# An antibody Fv against ribosomal protein uS17

The starting design is an antibody Fv that lies across the β-strands of uS17, a small ribosomal subunit protein from Marinomonas sp., and reaches the loop near its N-terminus.

Target: MAETKARIATGKVVSDKMDKTITVLVERTEKHPLYGKFIRRSTKLHAHDENNECQIGDLVKVVETRPYSKSKTWKLVQVVEKAAAV

Starting design: VH: QVQLQQSGPRLVRPSQTLSLTCAISGDSISSSNVGWSWIRQSPSRGLEWLGRTAYLFRFYNDYAVSVKSRITVNPDTSRNQFTLQLNSVTPEDTALYYCARAIITITTIDHEAMDYWGQGTLVTVSS VL: QSALTQPASVSGSPGQSITISCTGTSSNIGKGLLVNWYQQHPDKAPKVLLYENSKRASGVSSRFSGSKSGNTASLTISGLQAEDQADYHCSSFDLNSGWVFGGGTKLTVL

Predicted starting complex, target first:
Amino acid sequence: MAETKARIATGKVVSDKMDKTITVLVERTEKHPLYGKFIRRSTKLHAHDENNECQIGDLVKVVETRPYSKSKTWKLVQVVEKAAAV
Amino acid sequence: QVQLQQSGPRLVRPSQTLSLTCAISGDSISSSNVGWSWIRQSPSRGLEWLGRTAYLFRFYNDYAVSVKSRITVNPDTSRNQFTLQLNSVTPEDTALYYCARAIITITTIDHEAMDYWGQGTLVTVSS
Amino acid sequence: QSALTQPASVSGSPGQSITISCTGTSSNIGKGLLVNWYQQHPDKAPKVLLYENSKRASGVSSRFSGSKSGNTASLTISGLQAEDQADYHCSSFDLNSGWVFGGGTKLTVL
């Protein structure tokens, strides 16, 4: 039987323009293979936000899920930190 | 070598705030790909994750639903330590409290595997 | 109430293999979220054995292995030794509750 895997990630909402869809920027730090310094790498994820509860700048936790659409393969779990008021 | 040293009072009266400190050596509280967690253990409830502070763009907190209304975890970068504050305690909060480093084991994806633990602090909530 | 169910105790004789189960729900293990395993000797803090279902932490014997199928994760200890007598805890993320632990399993080596 194939094993089902789902991963979780925490990142920052960078777009909420589409209904029930957020774009989440996920960053990590890794050691550069040539220079030996720590560098940041980033990936954007598209996640389903069923209740439109996120806003740009929020830190959110998302989980892998079956695709909602072609590129939306993540789902909002919770808002862990609201964006600071400007 | 990473070490976590706990301190704080071992007896707290009901309705007061339980406050514990975890000092970090061999790592930085603002290190990437790690979080700093509090876990407690009691005979009736076993191990319970309480919450975590972590750094991603800024410090942020993640709390267990069961204690979310009463808990605060504060990072202190100048002292390289983090604290637990649990408000309005009752005898049900009596437990052995641990701090731990949560390591992210897959780059870009959160997994809470606690690879270093403090020595534990038995806190009794009693009048 | 623990979201992850473990047997309260298991036992085995030296040299045998034993398996400890950890059963969750569709909001944690059944969703495909990863499982960690911890060993805890009396009066000691837990020590991570396995992470990501089956990956061994540094310094952990290959006698410890893990697997997962459906809602259930399993820790298998082969070649059982007296020093393996301890409590064993599983943990995973639950979409509704956050990080959760199983109730723990006491392993007795006969």

Binder residues carry the prefix H: or L: for the heavy or light chain, and target residues carry none. Numbering runs sequentially along each chain and follows no antibody scheme. All structures and binding outcomes here are computational estimates, and none has been measured.

CDR-H2 lays H:L56, H:F57 and H:Y60 over a strand surface that includes T10, L25, L59 and V80, while CDR-H1 hydrogen-bonds to T29. In CDR-H3, H:D110 pairs with the backbone of I8 and joins the framework residue H:D62 in salt-bridging K61. CDR-L1 follows K5 and A6, and CDR-L3 covers I8, V63 and V77. Each mutant is compared with its parent, the best design up to that point.

## The hydrophobic contacts

L:L95→W replaces a CDR-L3 leucine that rests on V63 and V77. Predicted binding is greatly reduced. The mutant cannot be placed reliably on the target, so its contacts are unknown, but an indole may be too bulky for the space over these valines.

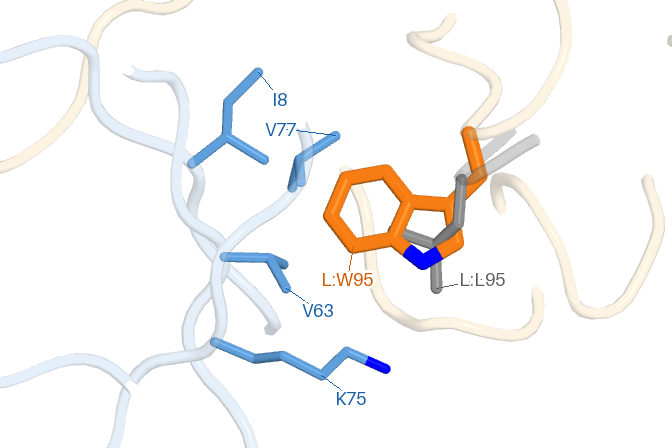
L:L95→W beside I8, V63, K75 and V77, with the old side chain gray, the new one orange and target residues blue. Dashes in these pictures mark polar contacts in a single prediction; only those that persist from model to model count as bonds in the text.

H:L56→E + L:L33→Y changes leucines that lie against T10 and A6, respectively. The predicted effect is strongly negative, and no dependable pose emerges. Burying a charge or crowding A6 could each be costly, and the pair does not separate these possibilities.

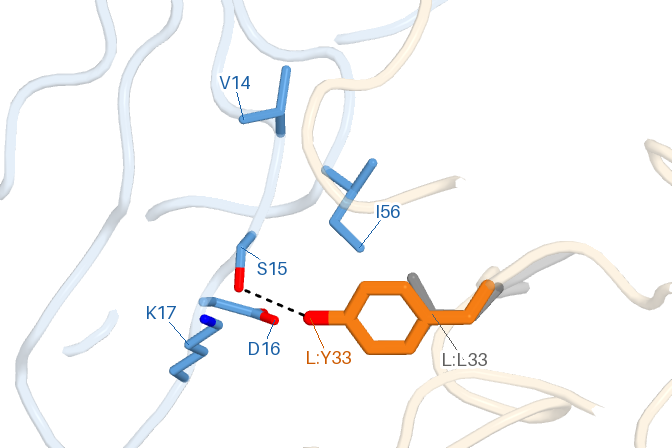
L:L33→Y with V14, S15, D16, K17 and I56, the old binder overlaid on the new pose.

## Around the target's N-terminal loop

L:K31→Y exchanges a CDR-L1 lysine that hydrogen-bonds to T65. The substitution is expected to enhance affinity, and the mutant becomes the parent. The tyrosine lies against A6 and V63 and hydrogen-bonds to the backbone of E64. It probably suits this site by offering both a ring for small nonpolar side chains and a polar group for the main chain.

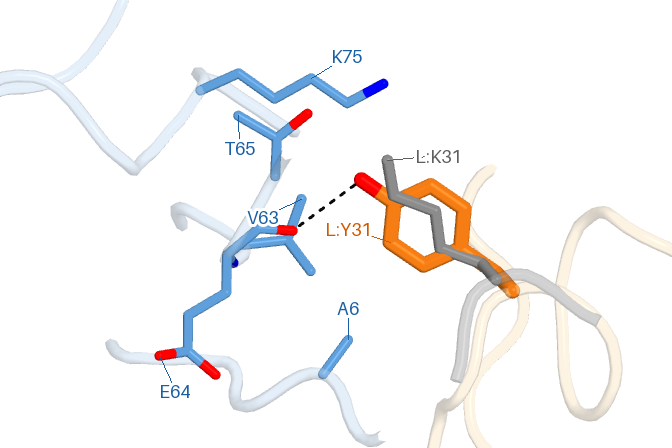
L:K31→Y among A6, V63, E64, T65 and K75.

H:T107→D alters a CDR-H3 threonine with no lasting target contact. The modelled interaction gets slightly stronger, and the aspartate is carried forward alongside L:Y31. It forms a salt bridge with K5, suggesting a modest benefit from negative charge near this basic segment.

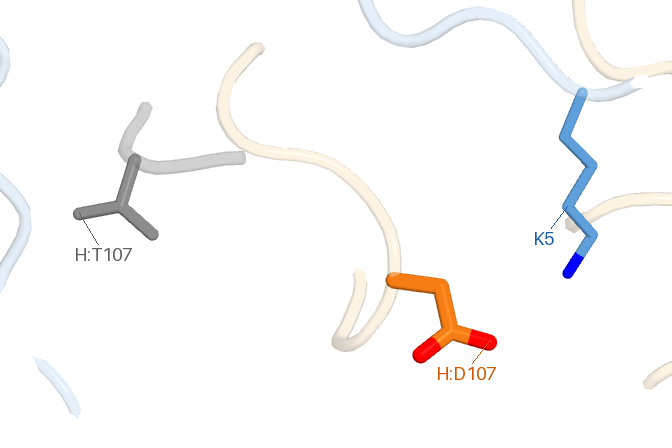
H:T107→D and K5, with the old binder overlaid on the new pose.

L:L34→Y replaces a leucine that leans on K5. Predicted binding is essentially unchanged, so the parent stays. The tyrosine only grazes A6, while heavy-chain hydrogen bonds rearrange around T29. The leucine's contact with K5 appears dispensable.

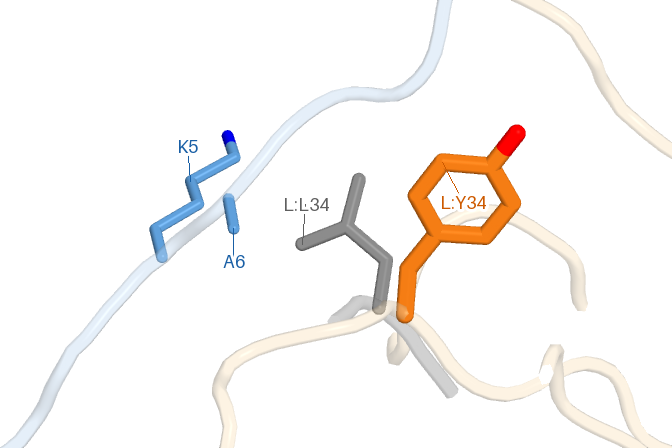
L:L34→Y next to K5 and A6.

H:D107→E + L:L34→Y lengthens the acid paired with K5 and again replaces the leucine beside that lysine. The combination is predicted to be tolerated, without gain, and is not kept. The glutamate bridges to R7 instead, and the tyrosine sits against K5. Trading one basic partner for another may be a roughly even exchange.

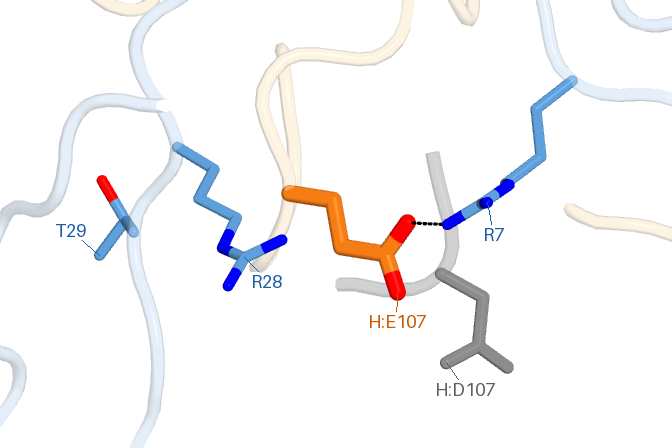
H:D107→E with R7, R28 and T29, the old binder overlaid on the new pose.

## CDR-L1 and the heavy-chain loops

L:Y31→K restores the original lysine in place of a tyrosine that, in this parent, contacts A6, V63, E64 and T65. The modelled interaction gets weaker. The lysine gives up those contacts and sits near K75, so lost packing and charge repulsion may both contribute.

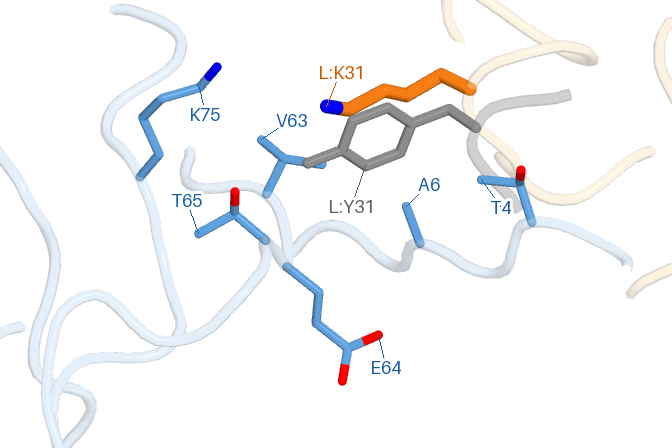
L:Y31→K with A6, V63, E64, T65 and K75.

L:G32→I adds a branched side chain to a glycine whose backbone hydrogen-bonds to that of A6. This is predicted to be severely damaging. The hydrogen bond survives and the isoleucine touches T4, K5 and A6, but H:L56 leaves T10 and H:F57 leaves L25. Glycine may permit a loop shape or close approach that seats the whole Fv.

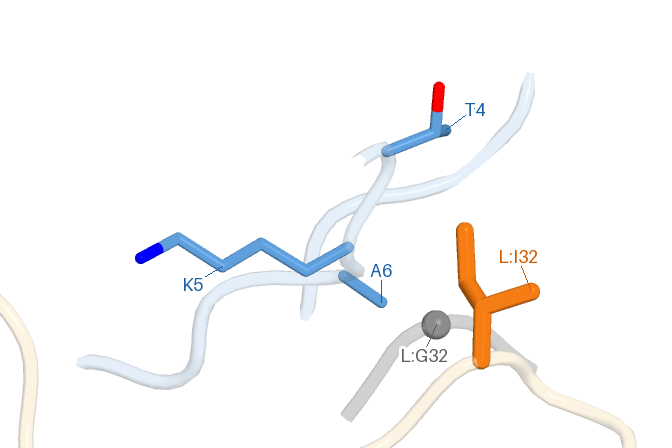
L:G32→I alongside T4, K5 and A6.

H:L56→T puts a smaller, polar residue in place of the leucine on T10. The predicted effect is neutral, and the parent is retained. The threonine merely brushes E27 and R40, while neighboring H:F57 shifts onto L59. That adjustment may compensate for the lost contact.

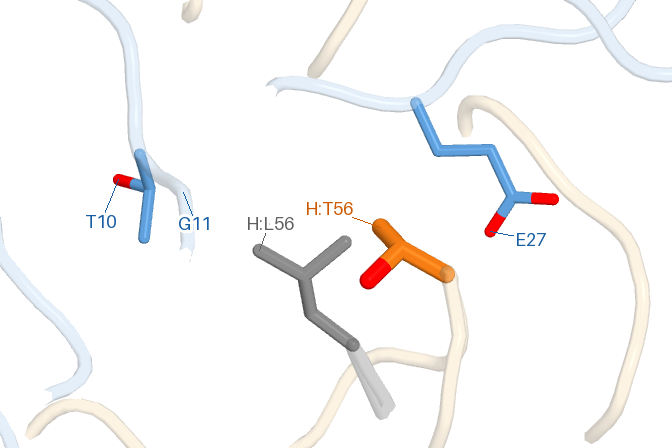
H:L56→T near T10, G11 and E27.

L:Y31→G removes the side chain that spans A6, V63, E64 and T65. The substitution is expected to reduce affinity. Glycine makes only glancing contact with T4 and A6, and CDR-H1 loses its hydrogen bonds to T29. Tyrosine thus seems to contribute more than the absence of lysine's charge.

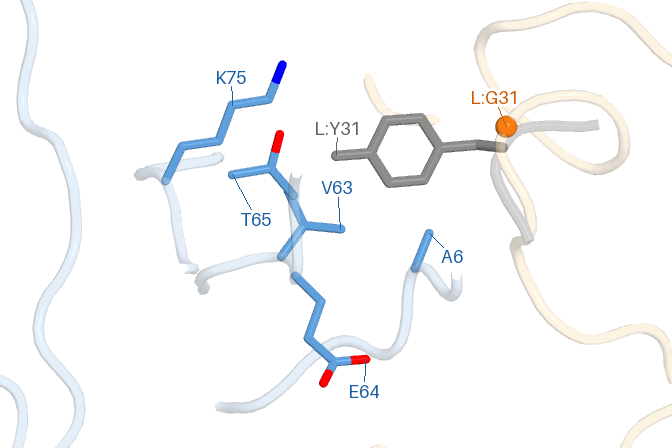
L:Y31→G with A6, V63, E64, T65 and K75.

H:D107→E + L:G98→N changes the aspartate paired with K5 and a CDR-L3 glycine that has no persistent target contact. Predicted binding is reduced. Here the glutamate lies against R28, close to the like charge of E30, and the asparagine scarcely reaches K61 and Q78. Repulsion is a plausible cause, but the same glutamate is tolerated alongside L:Y34, so neither substitution can be blamed alone.

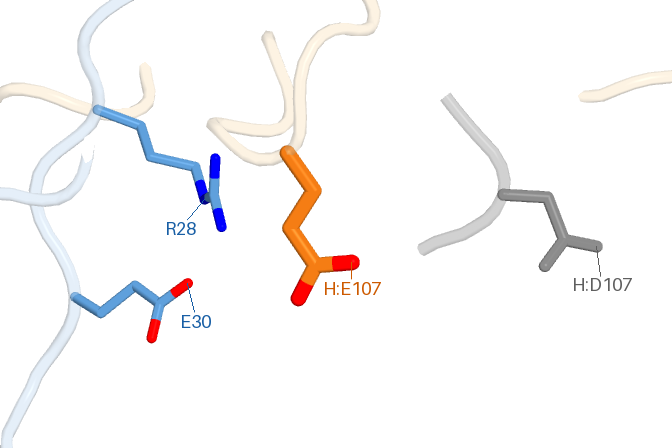
H:D107→E with R28 and E30, the old binder overlaid on the new pose.

L:Y31→M puts a flexible, nonpolar chain in place of the ring that covers A6 and V63 and bonds to E64 and T65. The modelled interaction gets much weaker. Methionine retains only the V63 contact, which suggests that hydrophobicity alone is insufficient. The contacts do not explain why it fares worse than glycine.

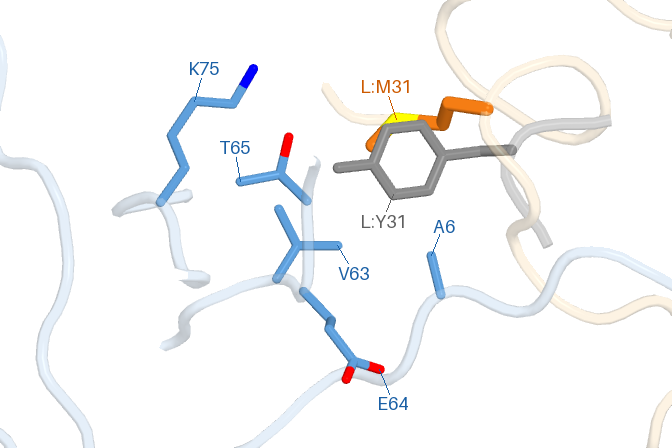
L:Y31→M with A6, V63, E64, T65 and K75.

H:R58→L + L:G32→W replaces an arginine that engages the G57 backbone, L59 and E81, together with the glycine paired with A6. The predicted effect is negative. The leucine only skims K12, while the tryptophan keeps the backbone bond and spreads over T4, K5 and P67. H:L56 leaves T10, as it does with L:I32, so the Fv may again be reseated, although losing the arginine's contacts could matter as much.

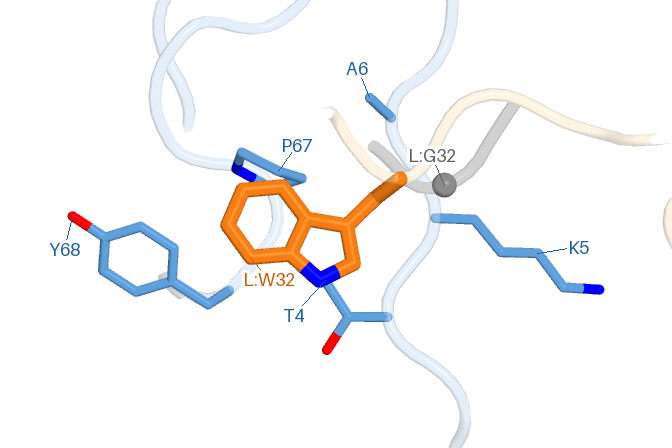
L:G32→W beside T4, K5, A6, P67 and Y68.

## The strands around I8 and K61

H:N33→F + H:D110→T changes an asparagine bonded to the T29 backbone and an aspartate that touches I8 and A9, hydrogen-bonds to T10 and pairs with K61. Together they are expected to reduce affinity. The phenylalanine lies across E27, R28, T29 and R40, while the threonine makes only a backbone bond to I8. The added packing apparently fails to repay the lost polar contacts.

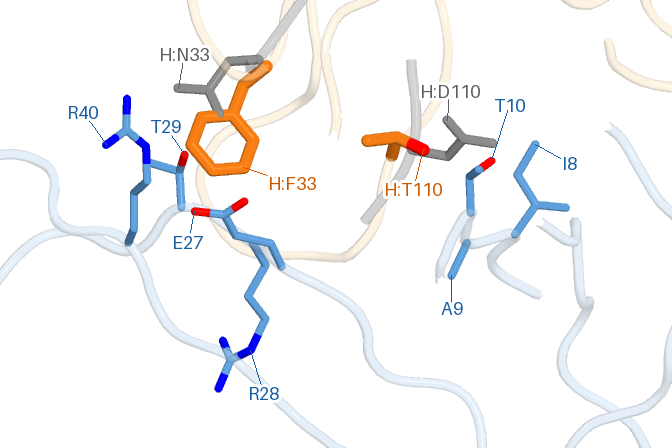
H:N33→F + H:D110→T with I8, A9, T10, E27, R28, T29 and R40.

L:N53→D + L:G98→N alters a CDR-L2 asparagine at the fringe of K5 and the CDR-L3 glycine that lacks a steady partner. Predicted binding is improved, and this mutant becomes the parent. L:N98 now hydrogen-bonds to K61, while L:D53 still hardly meets K5. The new bond may help, as may longer-range attraction between the acid and the basic N-terminal segment, but neither substitution is tested alone.

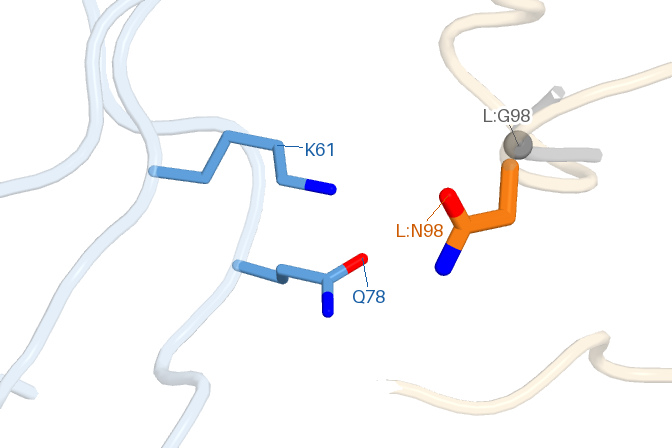
L:G98→N near K61 and Q78.

L:F93→Y adds a hydroxyl to the ring that sits against I8, K61 and V77. The predicted effect is slightly negative. The ring keeps these neighbors, but the bond from L:N98 to K61 disappears, so the hydroxyl may disturb the polar arrangement around that lysine.

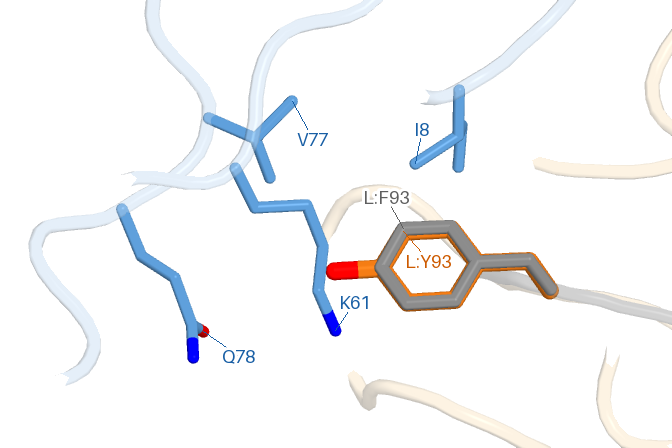
L:F93→Y among I8, K61, V77 and Q78.

H:D110→T, now on its own, replaces an aspartate that in this parent pairs with the I8 backbone, touches I8 and A9, and hydrogen-bonds to T10. The substitution is predicted to be damaging. Threonine retains only packing against I8. Both mutants carrying it lose the T10 bond and the A9 contact, which points to a specific fit for aspartate along this strand.

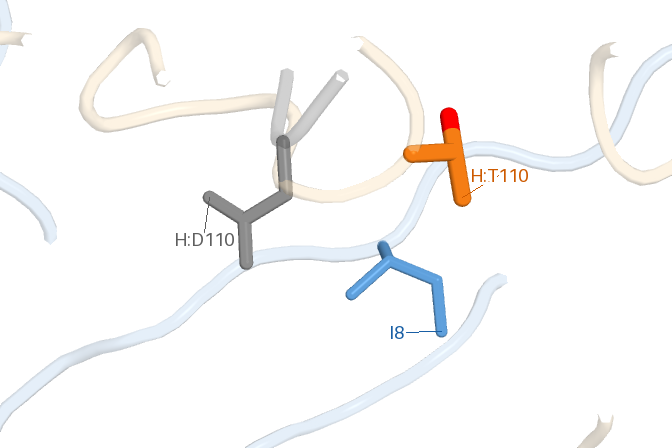
H:D110→T and I8, with the old binder overlaid on the new pose.

## CDR-H3 near R7 and R28

H:I109→W enlarges a residue that rests on R7. Predicted binding is about the same, and the parent stands. The indole reaches R7, A9 and W74, and L:E52 gains salt bridges to K5 and R7. Losses elsewhere, including the contact of H:T108 with R28, may offset these additions.

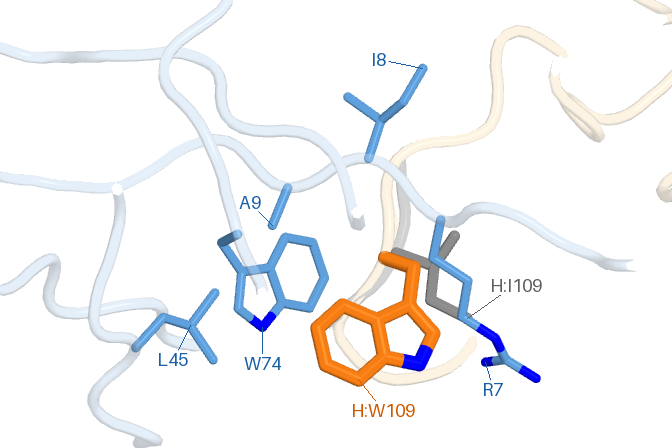
H:I109→W with R7, I8, A9, L45 and W74.

H:D107→Q + H:T108→W replaces an aspartate that by now only grazes R28 and a threonine lying against V26 and R28. The pair is predicted to be tolerated but offers no advantage, and is not adopted. Glutamine remains at the margin of R7 and R28, while tryptophan contacts both arginines, T43, L45 and W74. This region seems to accommodate bulk without rewarding it.

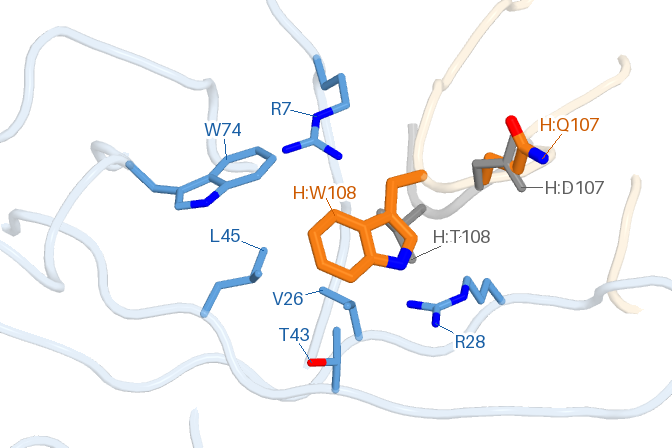
H:D107→Q + H:T108→W with R7, V26, R28, T43, L45 and W74.

## The interface as a whole

The best design of the series carries H:T107→D + L:K31→Y + L:N53→D + L:G98→N. Its predicted binding is greatly improved over the starting design, and its interface is modelled with moderate confidence.

Final design: VH: QVQLQQSGPRLVRPSQTLSLTCAISGDSISSSNVGWSWIRQSPSRGLEWLGRTAYLFRFYNDYAVSVKSRITVNPDTSRNQFTLQLNSVTPEDTALYYCARAIITIDTIDHEAMDYWGQGTLVTVSS VL: QSALTQPASVSGSPGQSITISCTGTSSNIGYGLLVNWYQQHPDKAPKVLLYEDSKRASGVSSRFSGSKSGNTASLTISGLQAEDQADYHCSSFDLNSNWVFGGGTKLTVL

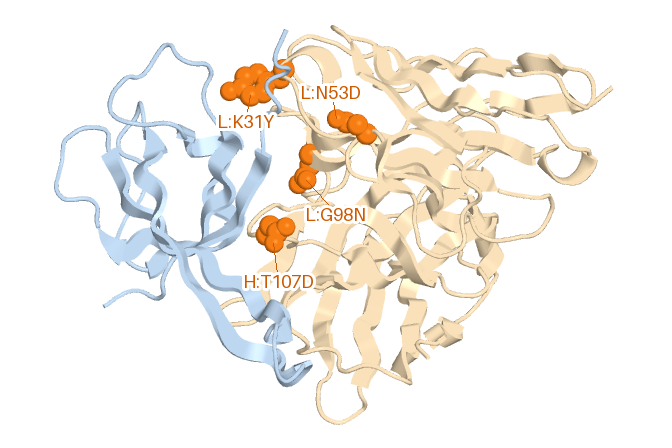
The final complex, with the target pale blue, the binder pale orange and side chains that differ from the start as orange spheres.

The predictions favor a binder that follows the target's backbone at A6 and I8, using glycine at L:32 and aspartate at H:110, where the side chain can also reach T10. At L:31 they favor tyrosine, which combines packing on A6 and V63 with a hydrogen bond to the E64 backbone; lysine, glycine and methionine all fall short. Over I8, V63 and V77, they prefer leucine to tryptophan at L:95 and, narrowly, phenylalanine to tyrosine at L:93. H:F57, H:Y60 and H:D62 cover the adjoining strands in the model, though no substitution tests them.

At the periphery, the predictions mildly favor aspartate at H:107, although its salt bridge to K5 does not persist in the final design, and they favor L:D53 and L:N98 as a pair. The changes to avoid are bulk at L:32 or L:95 and loss of the specific contacts of L:Y31 and H:D110. Large aromatics at L:34, H:108 and H:109 appear acceptable, but touching more of this target does not by itself raise predicted affinity.